# A minibinder for a Chitinophaga DUF1330 protein

A tyrosine on a helical stretch of the target, a DUF1330 domain-containing protein from Chitinophaga, offers both a broad ring and a polar tip. Around it lie charged helical side chains and hydrophobic residues from the neighbouring strands. The binder is a 79-residue miniprotein. Every structure and binding effect here is computed, and none is measured.

Target sequence: MRITTIDHKGLKETACNIPPNTPVVMLNLLRFKPDGGREIYYQQYIPSFRELAAKLQLEGIKLKWGGNVSGRMAIADNEWWDDVLLVEYPDFASFLLIAESDGYRNDAEPFRLAAIDDCRLIPMVGFMKE

Starting binder: SEKEARDKLAAYAKANLDPEAALTYIYVMGVFVMDLVTVKDLGKMTEDELFKSSKEKLPNMPSKDLRAVAKVIKEFAAQ

Modelled complex:
Amino acid sequence: MRITTIDHKGLKETACNIPPNTPVVMLNLLRFKPDGGREIYYQQYIPSFRELAAKLQLEGIKLKWGGNVSGRMAIADNEWWDDVLLVEYPDFASFLLIAESDGYRNDAEPFRLAAIDDCRLIPMVGFMKE
Amino acid sequence: SEKEARDKLAAYAKANLDPEAALTYIYVMGVFVMDLVTVKDLGKMTEDELFKSSKEKLPNMPSKDLRAVAKVIKEFAAQ
């Protein structure tokens, strides 16, 4: 099942589950549209996202890790991913400010939708020392 | 504008890099953008500084490809 937009009910539930002032790592599983989706994501979406975060005066957002998916070992027959990104936010409120902003809807999200065929966006709070 | 500069550099890189280096370019620029590094900022760095910074951020990318990307960015900046 293709998923390209954020579930609003999931956003509210996540906000209730994560304490304030707690760093959140967002797991992004990404599958790009053929014929240029990867290029749009990194060359259009990421810069528009970064510009929006700067306009909202949000600090502490960083790409902690990124990797190319190299295989399928324990995954459904019709499931595959291209890239995995771990993006850290200083708290979930910082993510909400971006995700619910007019700037995201109008400027960044159109690039994301043009770039991705499917995604998973999974919020996480770390339990280990970095 | 920064967007115009990025779009022009991206077109230059696509035209002047082989496919593996062009893919590496995408990730190099992605990580620099996330760190708020502009095309103007990249133009102020030497080719060696660009390579070293790129290798630090992307240690598993082949050095050959990272060097090719650094060279293209500097060629573009010299224009």

That tyrosine is the target's Tyr42. Each variant is built on, and compared with, the best design so far, called the incumbent.

## The end of helix 2 and the first helix

Swap in M34Q and the binder ends up much weaker in the prediction. Its Met34, on helix 2, rests against the target's Ile46, Lys62 and Leu63, with a backbone hydrogen bond to Arg50. Glutamine yields no reliable pose, perhaps because an amide suits this greasy patch poorly.

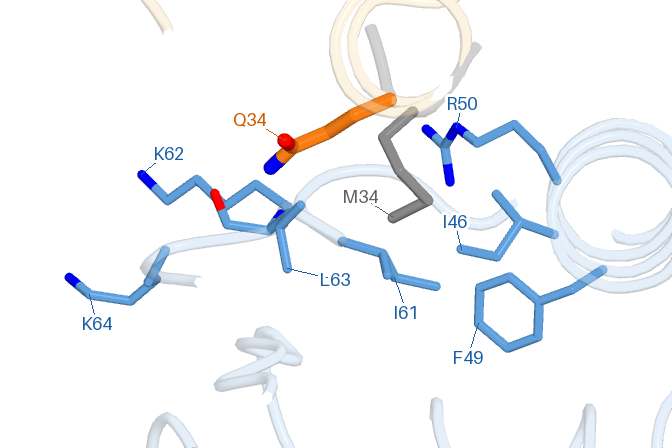
M34Q laid onto the earlier pose near target Ile46, Arg50 and Leu63, with the old side chain gray, the new one orange and target residues blue. These views use one predicted model apiece and draw its polar contacts as dashes; some don't hold up in repeat predictions, and the text doesn't count them.

As I read the prediction, L36D is a large loss for binding. The binder's loop residue Leu36 lies against target Arg50. Aspartate might be expected to pair with arginine, yet no dependable complex emerges, and the contacts do not say why.

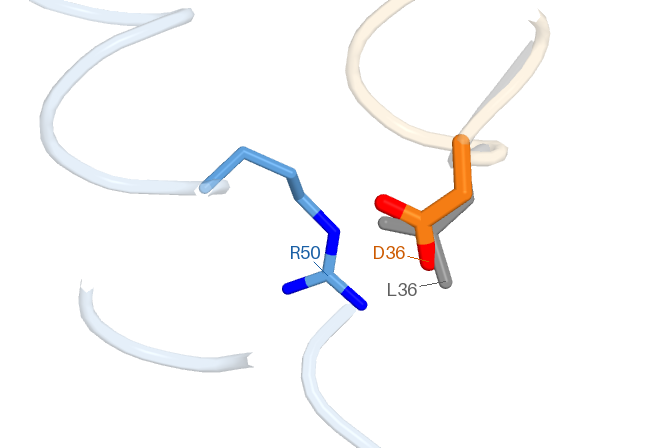
L36D laid onto the earlier pose beside target Arg50.

With R6D, modelled binding holds steady. Binder Arg6, on helix 1, leans on target Pro47, whereas aspartate only grazes it, and binder Met34 loses touch with Lys62. Neither contact seems essential, but the starting design stays the incumbent.

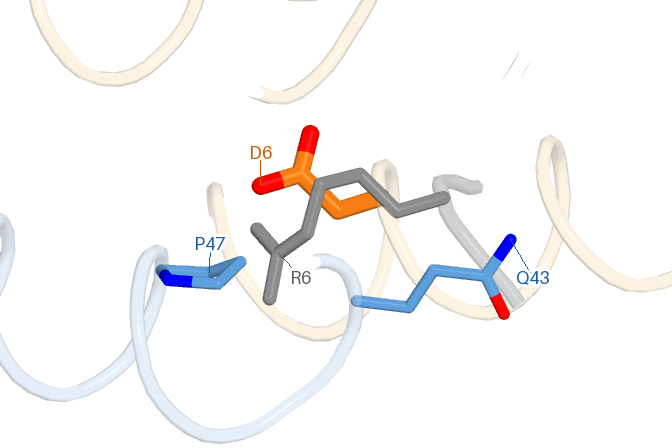
R6D near target Gln43 and Pro47.

If M34N is applied, binding is expected to fall sharply. No trustworthy pose remains. Like glutamine, asparagine puts an amide where methionine met the target's Ile46 and Leu63, which again suggests a need for nonpolar contact.

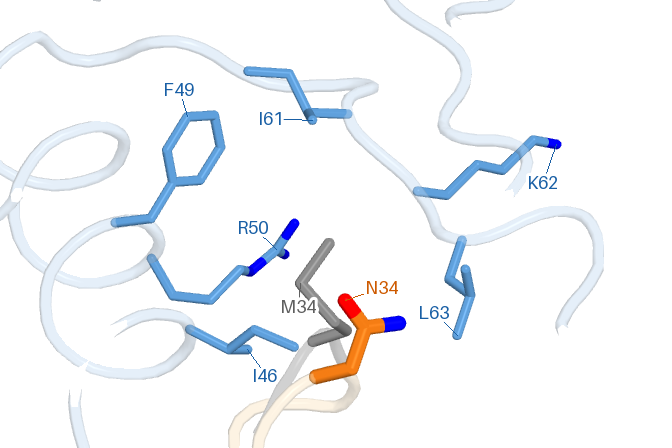
M34N near target Ile46, Arg50 and Leu63.

## Where both helices meet the target

The variant with K3F and I26V is likely looser than the incumbent, by prediction. Binder Phe3 settles against target Pro47 in place of the lysine's hydrogen bond to Gln44. The smaller Val26 keeps target Tyr42 but no longer reaches Glu39. The binder's Asp7 also loses Gln44, and its Met34 loses Lys62. Neither mutation can be blamed alone.

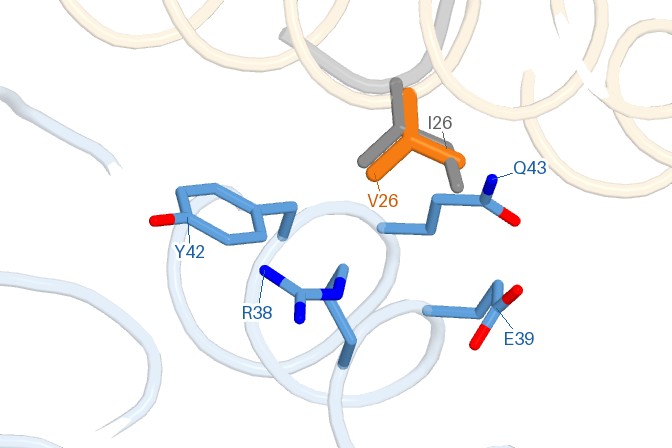
I26V near target Glu39 and Tyr42.

Per the model, K3Q with L36M probably impairs recognition severely. Binder Gln3 only brushes the target's Gln43, Gln44 and Pro47, without the lysine's hydrogen bond, while Met36 still lies against Arg50. These modest changes hardly explain so large a drop.

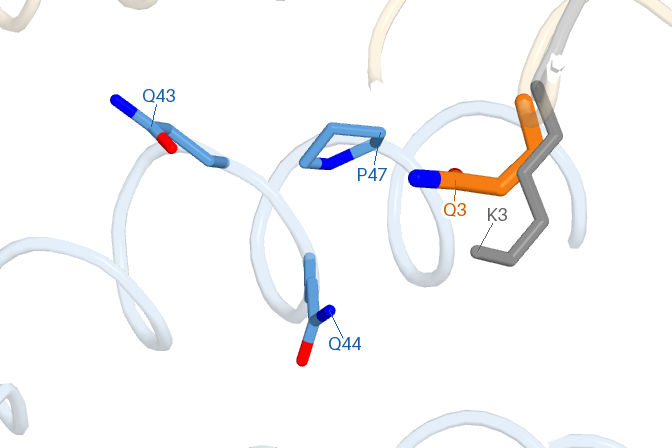
K3Q near target Gln43, Gln44 and Pro47.

Swap in V33L and the predicted binder is far weaker. Binder Val33 nestles among the target's Ile46, Pro47 and Arg50, and leucine gives no credible pose. Both are hydrophobic, so the longer, differently branched shape may be the difficulty.

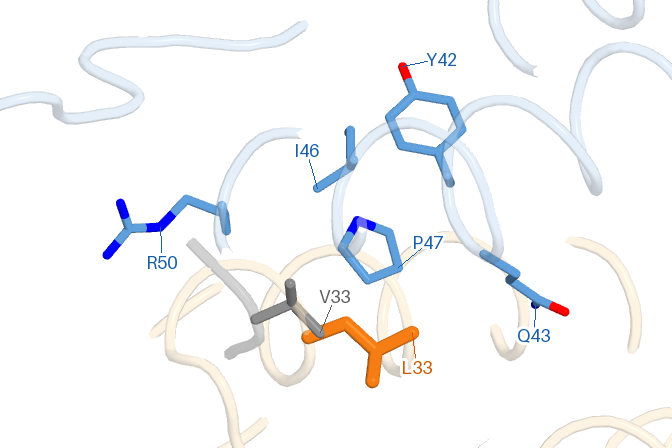
V33L near target Ile46, Pro47 and Arg50.

As I read the model, V31M is a non-event for binding. Valine and methionine at this helix 2 position both just skim target Leu63, and binder Met34 drops its Lys62 contact. The incumbent is unchanged.

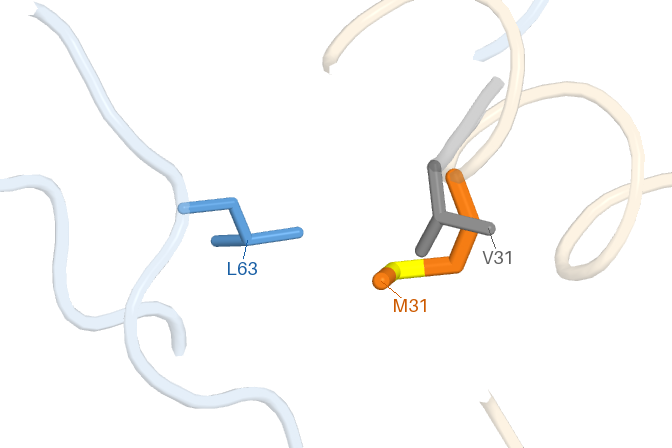
V31M beside target Leu63.

## The N-terminus and the loop

With E2D, binding rises, per the model. Neither acidic side chain makes a lasting target contact. The binder's Lys3 and Asp7 even lose their hydrogen bonds to target Gln44, and its Met34 loses Lys62, so the contacts leave the gain unexplained. E2D joins the incumbent.

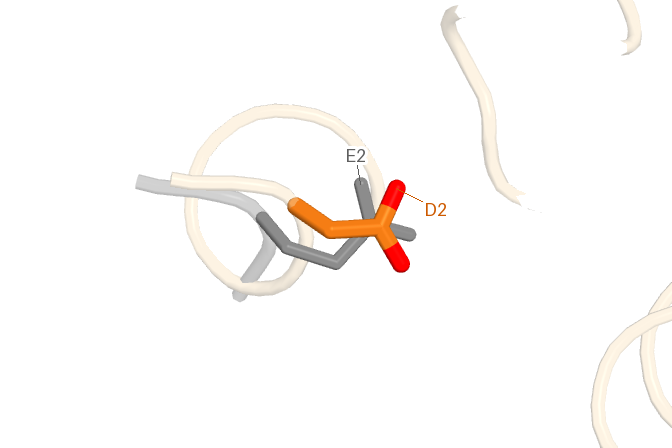
E2D, with no target residue close enough to draw.

If L36S is applied, binding is expected to stay flat. Serine scarcely reaches target Arg50, and binder Val33 also lets go of it, while binder Asp7 regains Gln44. Leucine's contact therefore looks dispensable, and its removal alone probably does not account for the aspartate result. Leu36 stays.

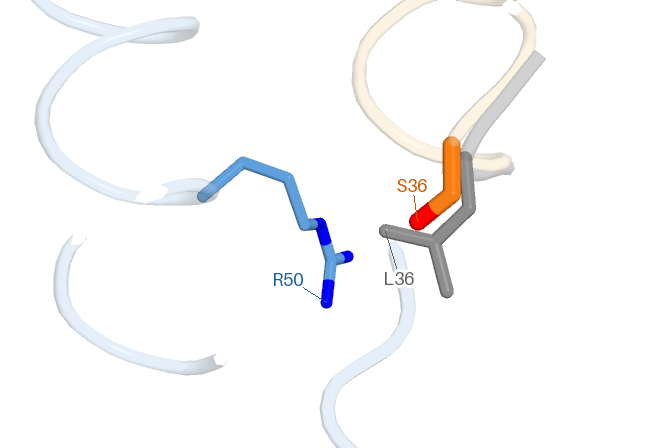
L36S beside target Arg50.

## Along helix 2

The variant with A22Y and Y25F is predicted to be tighter than the incumbent. Binder Ala22 has no lasting target contact, but tyrosine lies against Glu39 and hydrogen-bonds to Glu39 and Gln43. Phe25, like the tyrosine it replaces, only skims Gln43. The binder's Lys14 gains a salt bridge to Glu39, and its Lys3 and Asp7 bond to Gln44 again. Tyr22 is the more plausible contributor, though it is not tested alone. Both mutations are carried forward.

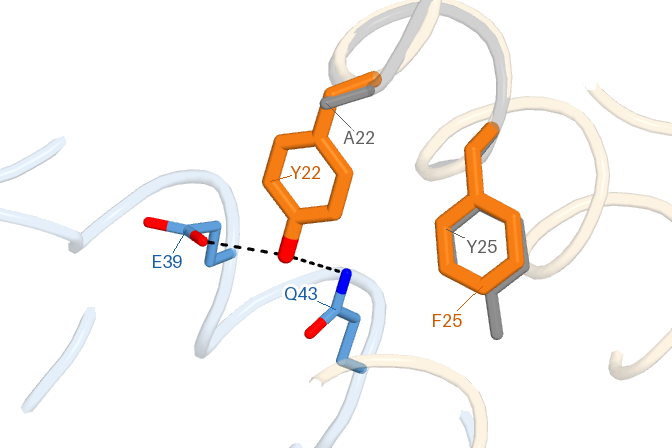
A22Y and Y25F near target Glu39 and Gln43.

Per the model, F25S with Y27M probably does great harm to recognition. Binder Tyr27 rests on the target's Tyr42 and Asp83 and hydrogen-bonds to Arg38, Asn68 and Asp83, a network methionine cannot reproduce. No reliable pose is found. Phe25 has little target contact, but losing its ring could disturb the binder's own fold.

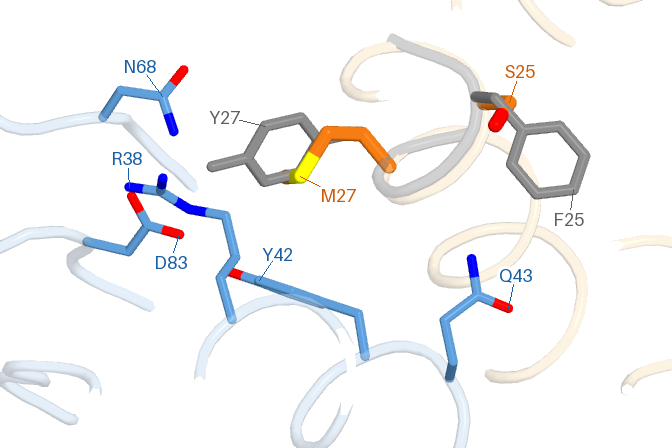
Y27M and F25S near target Arg38, Tyr42, Gln43, Asn68 and Asp83.

Swap in Y27T and M34I, and the modelled binder ends up much weaker. The complex has no convincing pose. Threonine has a hydroxyl but probably lacks the reach for the target's Arg38, Asn68 and Asp83. Isoleucine is nonpolar but branches early, and may not follow methionine toward target Leu63. Their effects cannot be separated.

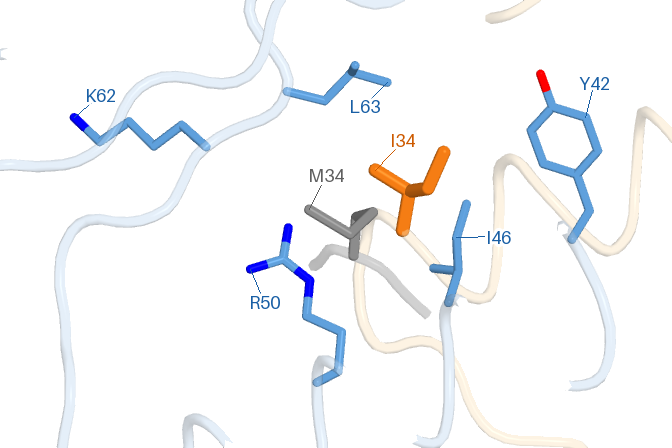
M34I near target Ile46, Arg50 and Leu63.

As I read the prediction, V33L with M34S is a loss for binding. Binder Leu33 meets the target's Gln43 and Pro47 but gives up Ile46 and Arg50. Ser34 keeps the backbone bond to Arg50 and sheds methionine's nonpolar contacts. The binder's Leu23 and Ile26 now touch Arg38, its Lys3 trades Gln44 for Phe111, and its Tyr22 loses Gln43. The drop is milder than for V33L alone on the starting design, possibly because serine leaves room or because the incumbent has changed.

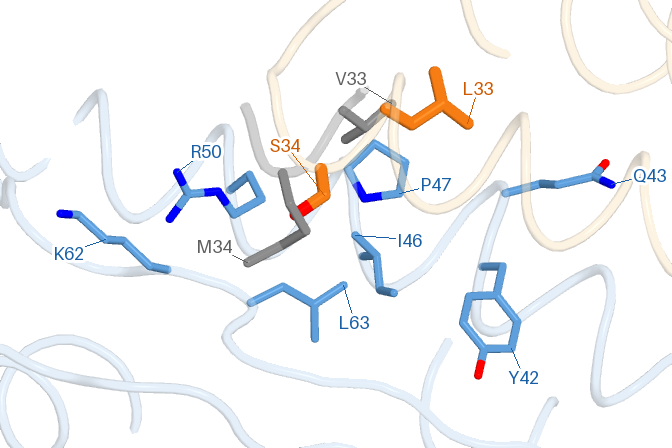
M34S and V33L near target Ile46, Pro47, Arg50 and Leu63.

With I26K and L36S, modelled binding drops steeply. No dependable pose survives. Binder Ile26 lies against the target's Glu39 and Tyr42, and lysine could bring a charge uncomfortably near Arg38. L36S alone is neutral on an earlier incumbent, so suspicion falls mainly on I26K.

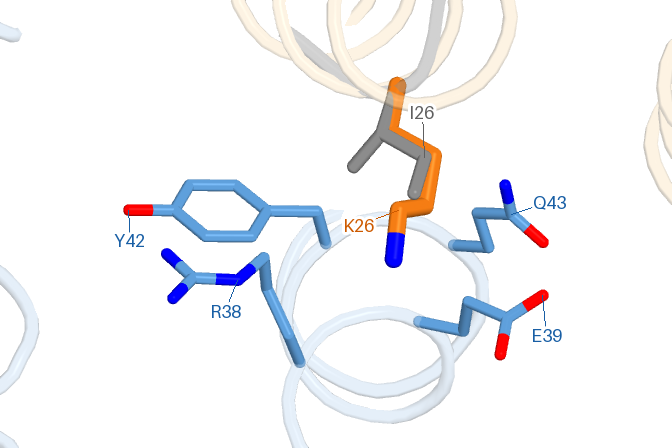
I26K laid onto the earlier pose near target Arg38, Glu39 and Tyr42.

If G30F is applied, binding is expected to go up. Binder Gly30, with no side chain, only just meets the target's Tyr42 and Ile46. Phenylalanine presses against both and extends to Leu63 and Leu85 on the strands, apparently filling a vacant hydrophobic hollow. Binder Ile26 loses its Glu39 contact, but the net gain puts G30F in the incumbent.

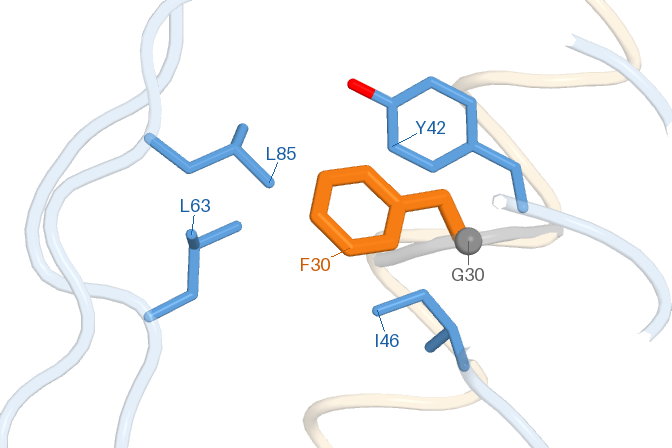
G30F among target Tyr42, Ile46, Leu63 and Leu85.

## Helix 1 beside Glu39

The K14R variant is predicted to be on par with the incumbent. Lysine and arginine both form the salt bridge to target Glu39, so either positive side chain seems to serve. The binder keeps Lys14.

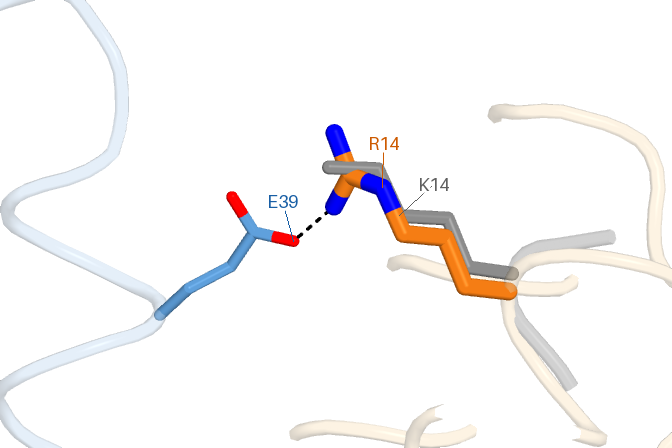
K14R beside target Glu39.

## What this target wants

The best design carries E2D, A22Y, Y25F and G30F. It has a confidently modelled interface and is predicted to bind far better than the start.

Final binder: SDKEARDKLAAYAKANLDPEAYLTFIYVMFVFVMDLVTVKDLGKMTEDELFKSSKEKLPNMPSKDLRAVAKVIKEFAAQ

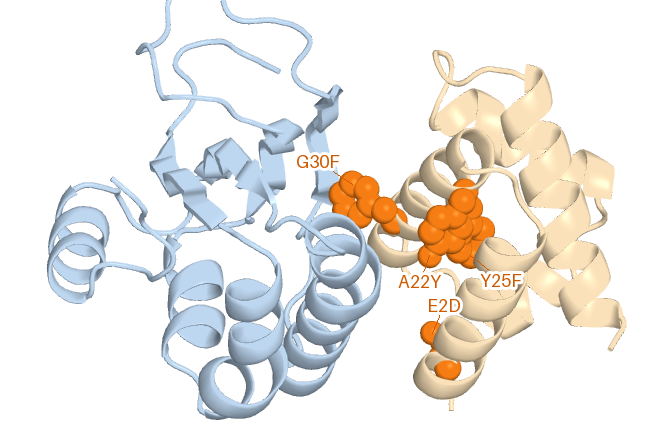
The final complex, with the target pale blue, the binder pale orange and side chains that differ from the start as orange spheres.

The predictions favor a nonpolar face on the binder's helix 2. Ile26 covers target Tyr42, a large aromatic at 30 reaches Leu63 and Leu85, compact Val33 fits against Ile46 and Pro47, and flexible Met34 spans Ile46, Arg50 and Leu63.

Around that face, they favor side chains that reach polar partners: binder Tyr27 for the target's Arg38, Asn68 and Asp83, Tyr22 for Glu39 and Gln43, and a positive charge at 14 for Glu39. Binder positions 6 and 31 tolerate the changes tried, and the hydrogen bonds to target Gln44 appear optional. Asp2 is preferred for no evident reason.

The predictions argue against amides at binder position 34, leucine at 33 and aspartate at 36. Replacing Tyr27 or putting lysine at 26 also looks costly, though that evidence comes only from paired mutations.